A binder for this site on the DUF1971 domain-containing protein from Alphaproteobacteria has to satisfy several kinds of chemistry at once. The target's strands and loops place charged side chains and exposed backbone beside aromatic and aliphatic groups, so covering the nonpolar surface risks burying a polar group without a partner.

Target sequence: MLNTFPNNLVRYSETSVFNEDTVPEGLQRNHKTKPGVWAKAVVTRGSIDYILEDTPEDVLRVDAGNFALIEPEVPHHVRVTGEVTFQLEFYRAQNT

The starting design is an antibody Fv: VH: EVKLEESGGGLVQPGGSMKLSCVASGFDFDYHFMNWVRQSPEKGLEWVAEIQSVDDQNVTYYAESVKGRFTISSDKSKRSVYLQMNNLRAEDTGIYFCSLRLSTDWYWGQGTLVTVSS VL: QAVVTQESALTTSPGETVTLTCRSSTGAIDFDNQPNWVQEKPDHLFTGLIGGTDKRVPGVPARFSGSLIGDKAALTITGAQTDDEAIYFCALLEPDTIVFGGGTKLTVL

Backbone model:
């Protein structure tokens, strides 16, 4: 999905690092980022499932060393079924 | 321990200029998100400007109320962030705080008073 | 431009649990807003309490916690103490700006 991540994005924030016990329930329910806000769900141990609400049957398993790209305003949720370490990084356009 | 110390406040006439300084220590200054925030009785807390220093590039952001009049800058060799304020108005009166965003943590200085009055 | 709204004042008693809320005019508050909670005590002394929605700043007592409740960010004080009497501000990150709420004056009687 890197081909949809604009080259002019800069990281402006990130969450704390989550594990299977600390992942917020809000990330595991249908939600979306604000207009203009891109995100990466970056996995460093274990895995997460990344699920788009428009195509919930198409589960993307994201393993350690990889990330899910989160496009602005796209309804989605994360599902955690085992041990995991991951973090969200938030990005916006650098346009002045 | 993160420490932020502001200076440079005082009394100034409308239309005048003033430069605030913030000396920062206790974190890696090559990588910082530094802010000026002001407080007044009428408006409460108001974000003024942010400088983001990442990979030797600085990106600056300003509140609409100060765009074109204020300039935020930094000097790594002095571990300092500055706010140059020009064409000051009575509405700019307040206590100006230096604030650091470091990952999820926010740190605050003790503030410096700016009074714009004739 | 977003407007961030907080209760103007709340009263609690020592030992009680009290929850302060923060709402945005532009929509539901989420992790991409990175809600932050700051305490102001007399002589304009500001101390960061919670950042990134739910992370306590190092040294902040465990009775302070942050969360998202419905469309709002929340600061909960579990077992309030008289020292908690203060003004509490919510701050939200937007893509190119930072917005503060008006602050909640918490009285502990």
């Amino acid at each position: 999905m890197l081909n949809t991540f604009p080259n002019n994005l800069v990281r402006y924030s990130e969450t704390s690092v989550f594990n299977e016990d600390t992942v917020p329930e809000g990330l595991q329910r249908n939600h979306k980022t604000k207009p203009g806000v891109w995100a990466k769900a970056v996995v460093t141990r274990g895995s997460i499932d990344y699920i788009l609400e428009d195509t919930p049957e198409d589960v993307l398993r994201v393993d350690a060393g990889n990330f899910a790209l989160i496009e602005p305003e796209v309804p989605h949720h994360v599902r955690v079924t085992g041990e995991v370490t991951f973090q969200l990084e938030f990005y916006r356009a650098q346009n002045t | 321990e993160v420490k932020l110390e502001e200076s440079g406040g005082g009394l100034v006439q409308p239309g005048g200029s003033m430069k605030l300084s913030c000396v920062a220590s206790g974190f890696d200054f090559d990588y910082h998100f530094m802010n000026w925030v002001r407080q007044s009785p009428e408006k409460g807390l108001e974000w003024v400007a942010e400088i983001q220093s990442v990979d030797d590039q600085n990106v600056t952001y300003y509140a609409e109320s100060v765009k074109g009049r204020f300039t935020i800058s930094s000097d790594k060799s002095k571990r300092s962030v500055y706010l140059q304020m020009n064409n000051l108005r009575a509405e700019d009166t307040g206590i100006y705080f230096c604030s650091l965003r470091l990952s999820t943590d926010w740190y605050w200085g003790q503030g410096t008073l700016v009074t714009v009055s004739s | 431009q977003a407007v961030v709204t907080q209760e103007s004042a709340l009263t609690t008693s020592p030992g009680e649990t009290v929850t302060l809320t923060c709402r945005s005019s532009t929509g539901a508050i989420d992790f991409d807003n990175q809600p932050n909670w700051v305490q102001e005590k007399p002589d304009h002394l500001f101390t960061g309490l919670i950042g990134g929605t739910d992370k306590r700043v190092p040294g902040v007592p465990a009775r302070f916690s942050g969360s998202l409740i419905g469309d709002k960010a929340a600061l909960t004080i579990t077992g309030a103490q008289t020292d908690d009497e203060a003004i509490y501000f919510c701050a939200l990150l937007e893509p190119d700006t930072i917005v503060f709420g008006g602050g909640t004056k918490l009285t502990v009687l």

Numbering runs sequentially along each chain and follows no antibody scheme. All structures here are modeled, and every effect on binding is a prediction drawn from them, not a measurement.

At the start, light-chain CDR-L1 lies against target Lys34 and a nonpolar patch at target Pro24 and Leu27. Heavy Phe33, heavy Arg101 and light Leu93 gather around target Tyr12, while heavy Tyr61 and light Pro95 meet target Arg92. Each round mutates the template, meaning the best design so far.

## Round 1: light 30 and 93

Light Asp30Gln/Leu93Tyr ranks worse than the starting template. Light Asp30 only grazes target His31, Lys32 and Lys34, while light Leu93 rests against target Tyr12. The variant has no reliable pose. Losing a negative charge near the lysines or crowding the tyrosine could be responsible, but the two effects cannot be separated.

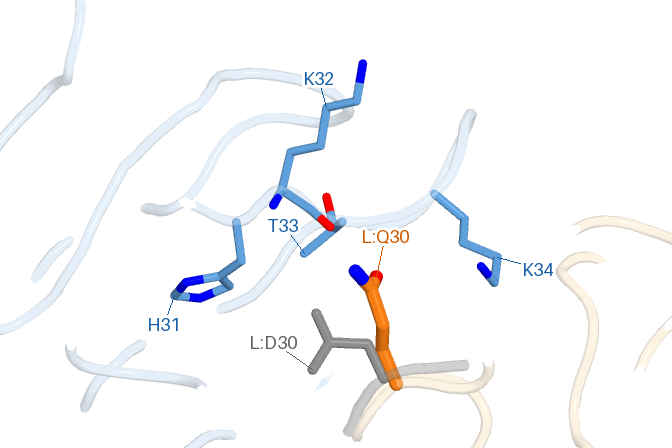
Light Asp30Gln, with the old side chain in gray, the new one in orange, and target His31, Lys32, Thr33 and Lys34 in blue. These views use one predicted model apiece and draw its polar contacts as dashes; the text counts only contacts that most of the models share.

## Round 2: heavy 104 and light 28

Predicted binding is reduced by heavy Thr104Lys/light Ala28Asp. In the template, heavy Thr104 of CDR-H3 skims target Glu14, Thr15 and Ser16, and the backbone of light Ala28 hydrogen-bonds to target Lys34. Both new charges look complementary to their target neighbors, yet the complex cannot be modeled with confidence, and the contacts do not reveal why.

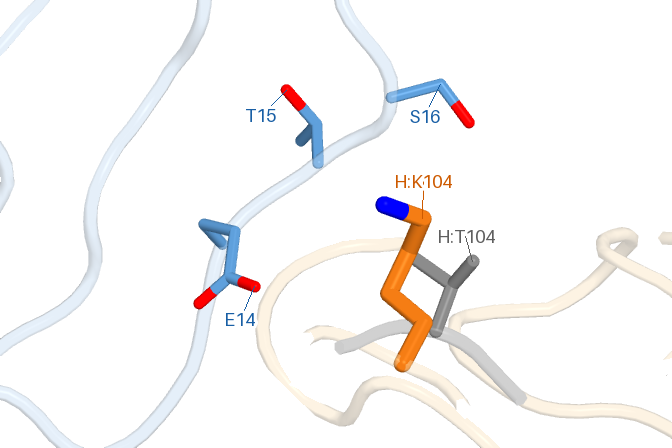
Heavy Thr104Lys beside target Glu14, Thr15 and Ser16.

## Round 3: light 29

Light Ile29Leu is computed to be unfavorable. The isoleucine has only marginal contact with target Lys34, and the leucine variant's placement is uncertain. This side chain may matter mainly for the shape of CDR-L1, which moving its branch point could disturb.

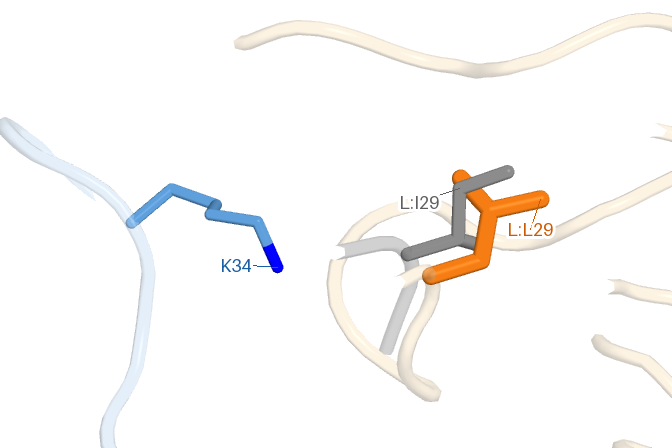
Light Ile29Leu near target Lys34.

## Round 4: light 32

With light Asp32Gly, predicted affinity falls. The aspartate forms a salt bridge with target Lys34, hydrogen-bonds to that residue's backbone, and nestles against target Thr33, Val37 and Phe90. Its own backbone bonds to target Tyr12. No dependable pose emerges for the variant, plausibly because glycine cannot supply the side-chain interactions and also loosens the loop.

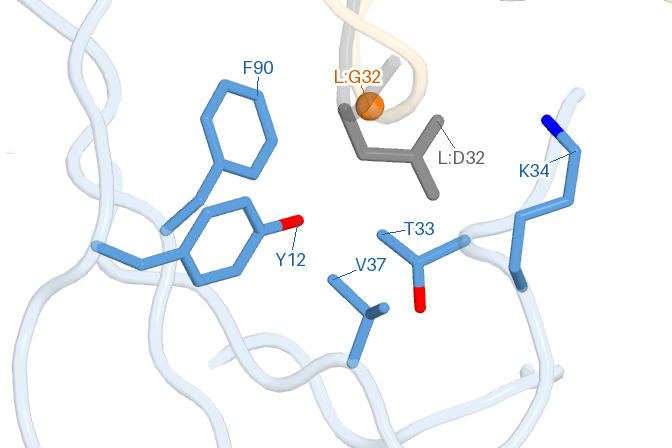
Light Asp32Gly laid onto the template's pose, with target Tyr12, Thr33, Lys34, Val37 and Phe90.

## Round 5: light 32

Light Asp32Pro is expected to hurt binding. The model gives no trustworthy new contacts. Proline has more bulk than glycine, but it restricts the backbone and offers nothing to replace the carboxylate's polar interactions with target Lys34.

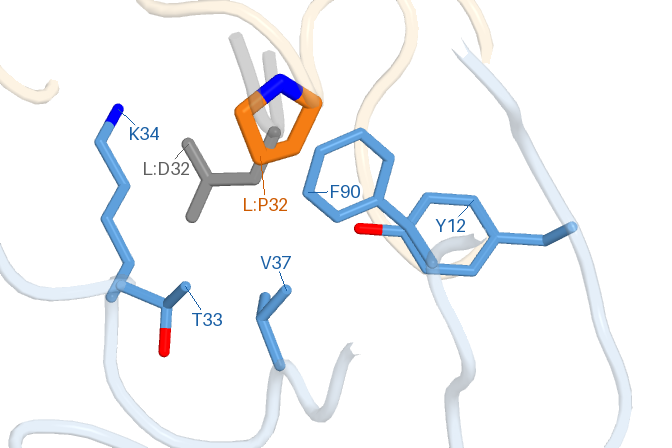
Light Asp32Pro among target Tyr12, Thr33, Lys34, Val37 and Phe90.

## Round 6: light 32

Light Asp32Asn ranks worse than the template. Asparagine keeps roughly the size of aspartate and can hydrogen-bond, but it cannot form the salt bridge to target Lys34, and its pose is unresolved. Together, the three replacements suggest that this position needs the negative charge itself.

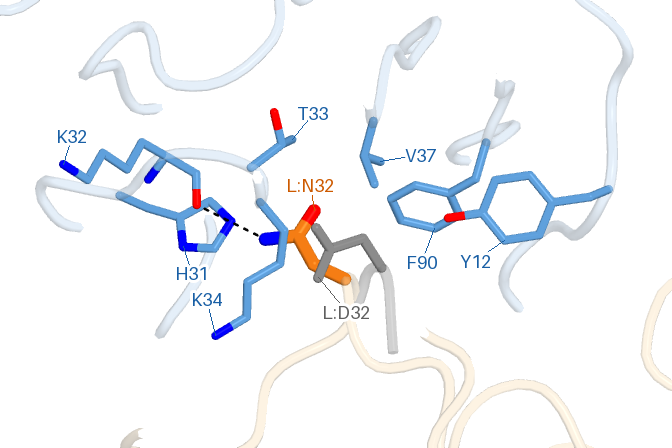
Light Asp32Asn with target Tyr12, His31 through Lys34, Val37 and Phe90.

## Round 7: heavy 101

Predicted affinity falls with heavy Arg101Lys. The CDR-H3 arginine donates a hydrogen bond to the backbone of target Tyr12, whereas the lysine variant cannot be placed reliably. Since the charge is conserved, the reach or geometry of the guanidinium group is probably what counts.

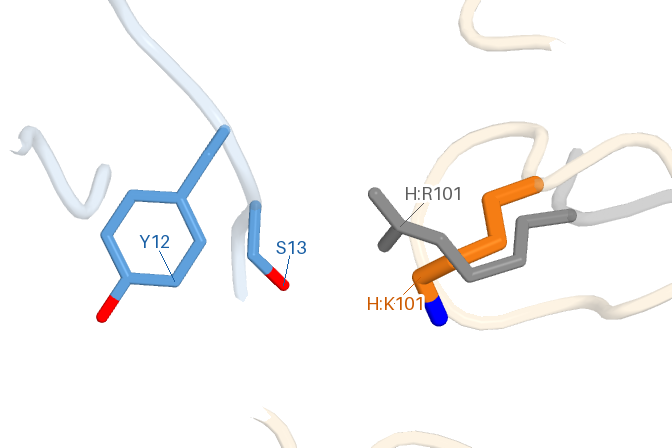
Heavy Arg101Lys next to target Tyr12 and Ser13.

## Round 8: light 31

Light Phe31Thr reduces predicted binding, so the starting design remains the template. The phenyl ring lies against target Pro24 and the helical Leu27. Threonine yields no convincing pose and is likely too small or too polar to cover this patch.

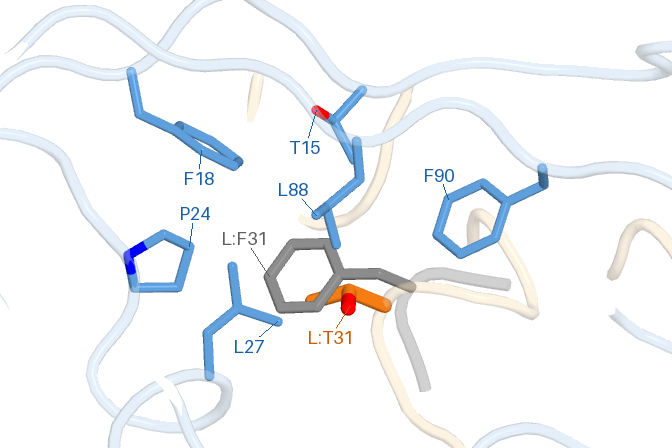
Light Phe31Thr laid onto the template's pose, with target Thr15, Phe18, Pro24, Leu27, Leu88 and Phe90.

## Round 9: light 31

Light Phe31Ile ranks far better and becomes the template. Where phenylalanine touches target Pro24 and Leu27, isoleucine touches Leu27 and Leu88. Elsewhere, heavy Tyr31 settles against target Arg11 and heavy Gln52 bonds to that residue's backbone, while light Asp32 loses its backbone bond to target Tyr12.

Isoleucine and threonine are both beta-branched, so branching alone does not explain the gain. A compact, fully nonpolar side chain seems to fit the patch and may let the whole Fv seat better.

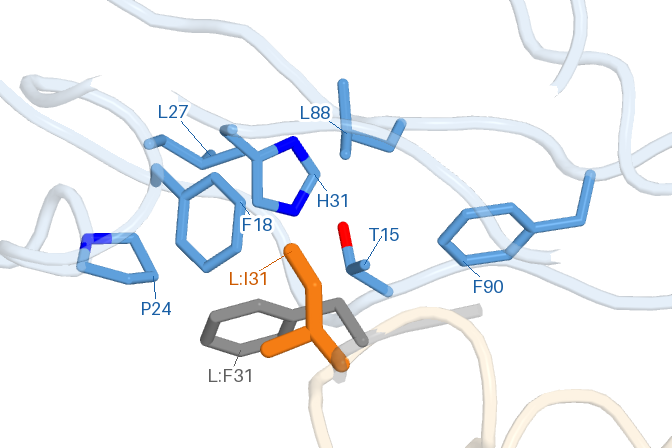
Light Phe31Ile amid target residues including Pro24, Leu27, Leu88 and Phe90.

## Round 10: light 93

Predicted binding is improved by light Leu93Ile, which is carried forward. Both isomers pack from CDR-L3 against target Tyr12. New packing appears between light Asp32 and target Lys34, light Gln34 and target Thr15, and light Pro95 and target Tyr12.

Target Arg92 loses a salt bridge with heavy Glu50 but also escapes the nearby like charge of heavy Arg101, and the bond from heavy Gln52 to target Arg11 disappears. The benefit may lie in this wider adjustment.

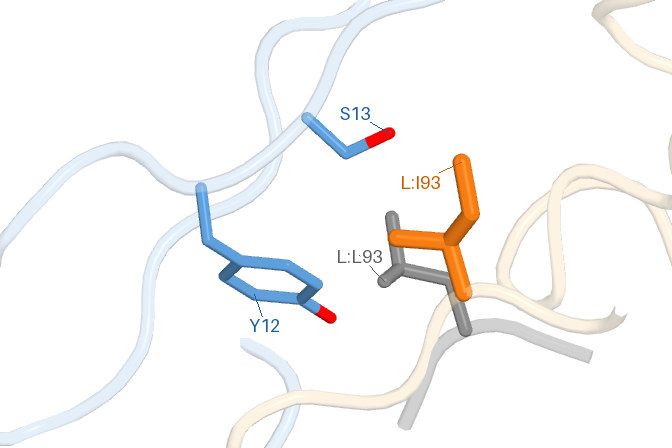
Light Leu93Ile beside target Tyr12 and Ser13.

## Round 11: light 95

Light Pro95Leu is computed to be unfavorable and is not kept. Proline fits against target Tyr12, Val37 and Arg92, whereas leucine retains only the backbone hydrogen bond to Arg92. CDR-L1 contacts shift too: light Asp32 regains its backbone bond to target Tyr12 but leaves Thr33. The compact, rigid ring apparently supplies a fit that a longer hydrophobic side chain does not.

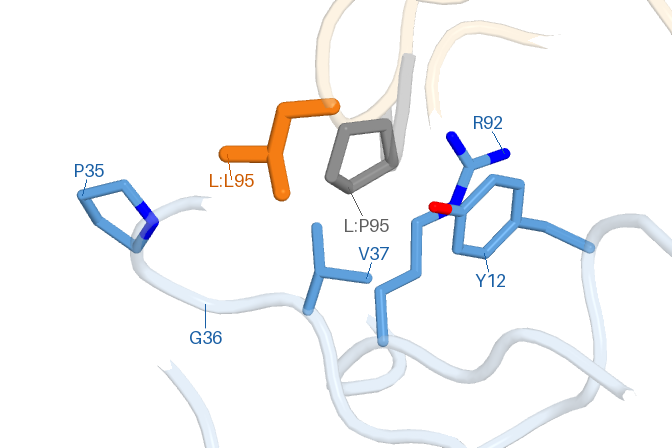
Light Pro95Leu with target Tyr12, Pro35, Gly36, Val37 and Arg92.

## Round 12: heavy 56 and light 33

Predicted affinity rises with heavy Asp56Gly/light Asn33Asp, and both mutations enter the template. Heavy position 56, in CDR-H2, has no persistent target contact before or after. Light position 33 stays against target Lys34, but its hydrogen bond becomes a salt bridge. Heavy Ser103 also gains packing with target Glu14, while light Asp32 loses its packing with Lys34.

Another carboxylate beside the lysine is the likelier explanation, although the glycine could contribute through loop shape, and neither mutation is tested alone.

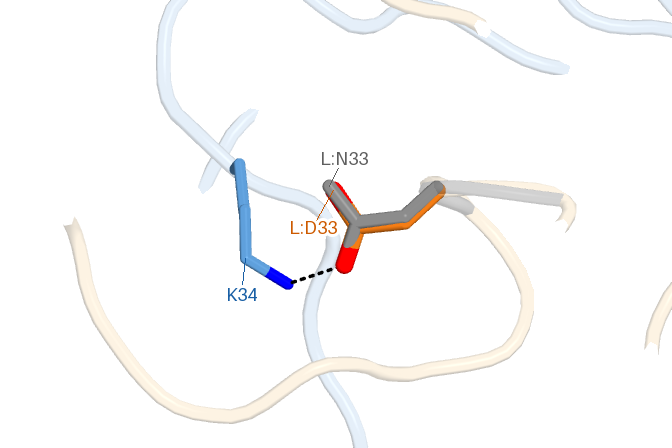
Light Asn33Asp next to target Lys34.

## Round 13: heavy 33

Heavy Phe33Asp ranks worse, leaving the template as it is. The CDR-H1 phenylalanine packs against target Tyr12, which aspartate scarcely reaches. Heavy Glu50 recovers its salt bridge with target Arg92, but heavy Tyr31, Val59 and Thr104 lose contacts with target Glu14, Val10 and Thr15, respectively. A short, charged group is probably a poor partner for the tyrosine ring.

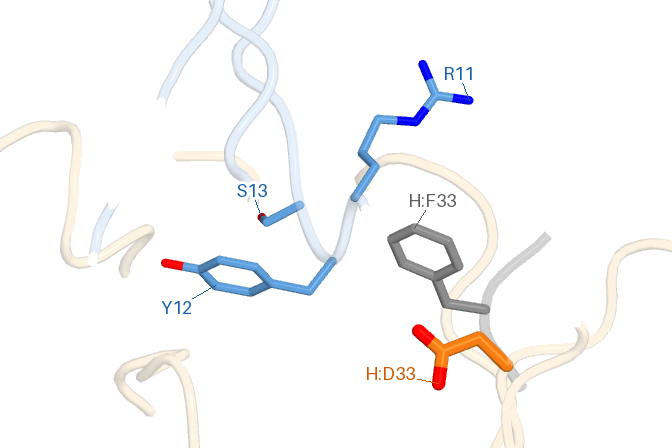
Heavy Phe33Asp near target Arg11, Tyr12 and Ser13.

## Round 14: heavy 55 and light 33

Heavy Asp55Leu/light Asp33Ile is expected to hurt binding severely. In the template, heavy Asp55 forms a salt bridge with target Arg11, and light Asp33 does the same with target Lys34. The variant has no credible pose. Nonpolar replacements presumably leave these basic groups less well compensated, though each mutation's share is unknown.

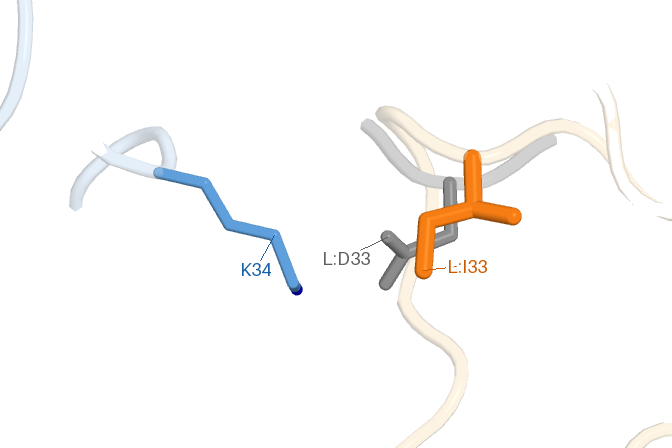
Light Asp33Ile beside target Lys34.

## Round 15: heavy 104

Predicted binding is greatly reduced by heavy Thr104Tyr. In the current template, threonine sits against target Thr15 and Ser16. Tyrosine gives up this packing and merely brushes target Glu14. Light Gln34 gains contact with target Ser13, but light Ile31 leaves target Leu27 and heavy Tyr31 loses its bond to Glu14. The ring may be too bulky here, shifting the Fv.

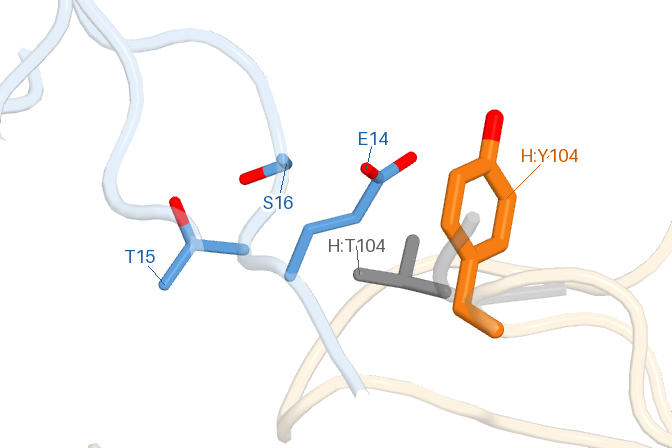
Heavy Thr104Tyr with target Glu14, Thr15 and Ser16.

## Round 16: heavy 104

Heavy Thr104Lys, now on its own, ranks far worse than the template. Lysine forms a salt bridge with target Glu14 and still touches Thr15, but no longer Ser16. Heavy Tyr31 loses its hydrogen bond to Glu14, and heavy Ser103 its packing there. Despite gains elsewhere, including the bridge from heavy Glu50 to target Arg92, a larger residue again seems to disrupt the surrounding fit.

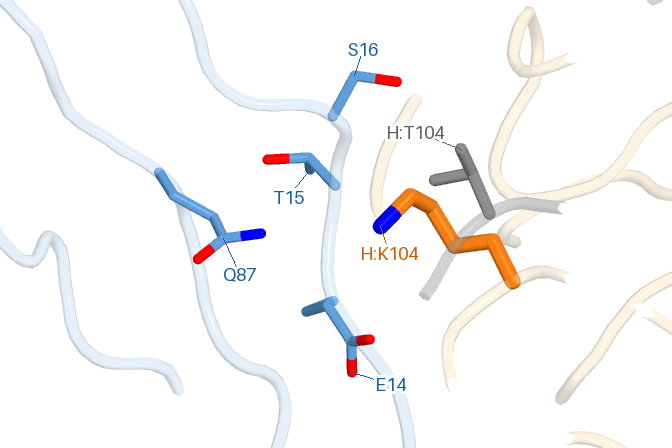
Heavy Thr104Lys among target Glu14, Thr15, Ser16 and Gln87.

## The resulting design

The best design is the template from round 12, which ranks far better than the start and has a confidently predicted interface. It carries heavy Asp56Gly and light Phe31Ile/Asn33Asp/Leu93Ile.

Final sequence: VH: EVKLEESGGGLVQPGGSMKLSCVASGFDFDYHFMNWVRQSPEKGLEWVAEIQSVDGQNVTYYAESVKGRFTISSDKSKRSVYLQMNNLRAEDTGIYFCSLRLSTDWYWGQGTLVTVSS VL: QAVVTQESALTTSPGETVTLTCRSSTGAIDIDDQPNWVQEKPDHLFTGLIGGTDKRVPGVPARFSGSLIGDKAALTITGAQTDDEAIYFCALIEPDTIVFGGGTKLTVL

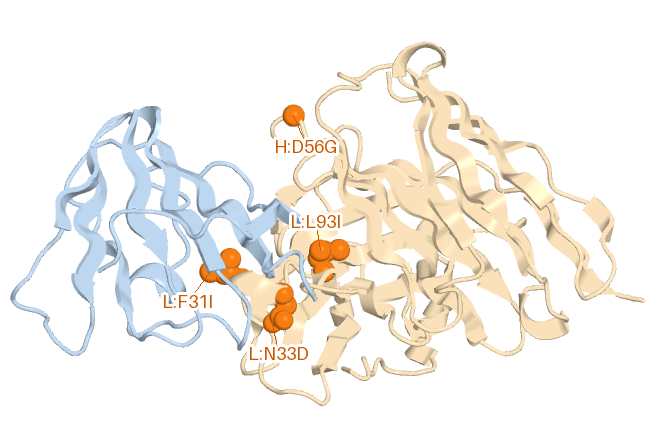
The whole final complex, with the target in pale blue, the binder in pale orange, and side chains that differ from the start as orange spheres.

## What this target wants

The predictions favor acidic partners for the target's basic residues. The clearest case is light Asp32 at target Lys34. Light Asp33 at the same lysine and heavy Asp55 at target Arg11 fit the pattern, though their support comes from paired mutations.

On nonpolar surfaces, the models reward shape. Isoleucine is preferred at light 31, against target Pro24 and Leu27. Target Tyr12 is best served by an aromatic ring at heavy 33, isoleucine at light 93 and proline at light 95, with heavy Arg101 bonding to its backbone. Beside target Thr15 and Ser16, heavy 104 does best as the small threonine.

The predictions argue against neutralizing the salt-bridging aspartates, putting small polar residues on the hydrophobic contacts, or enlarging heavy 104, even to gain a salt bridge. They also caution against assuming that conservative swaps are harmless, since lysine at heavy 101 and leucine at light 29 both lower predicted affinity.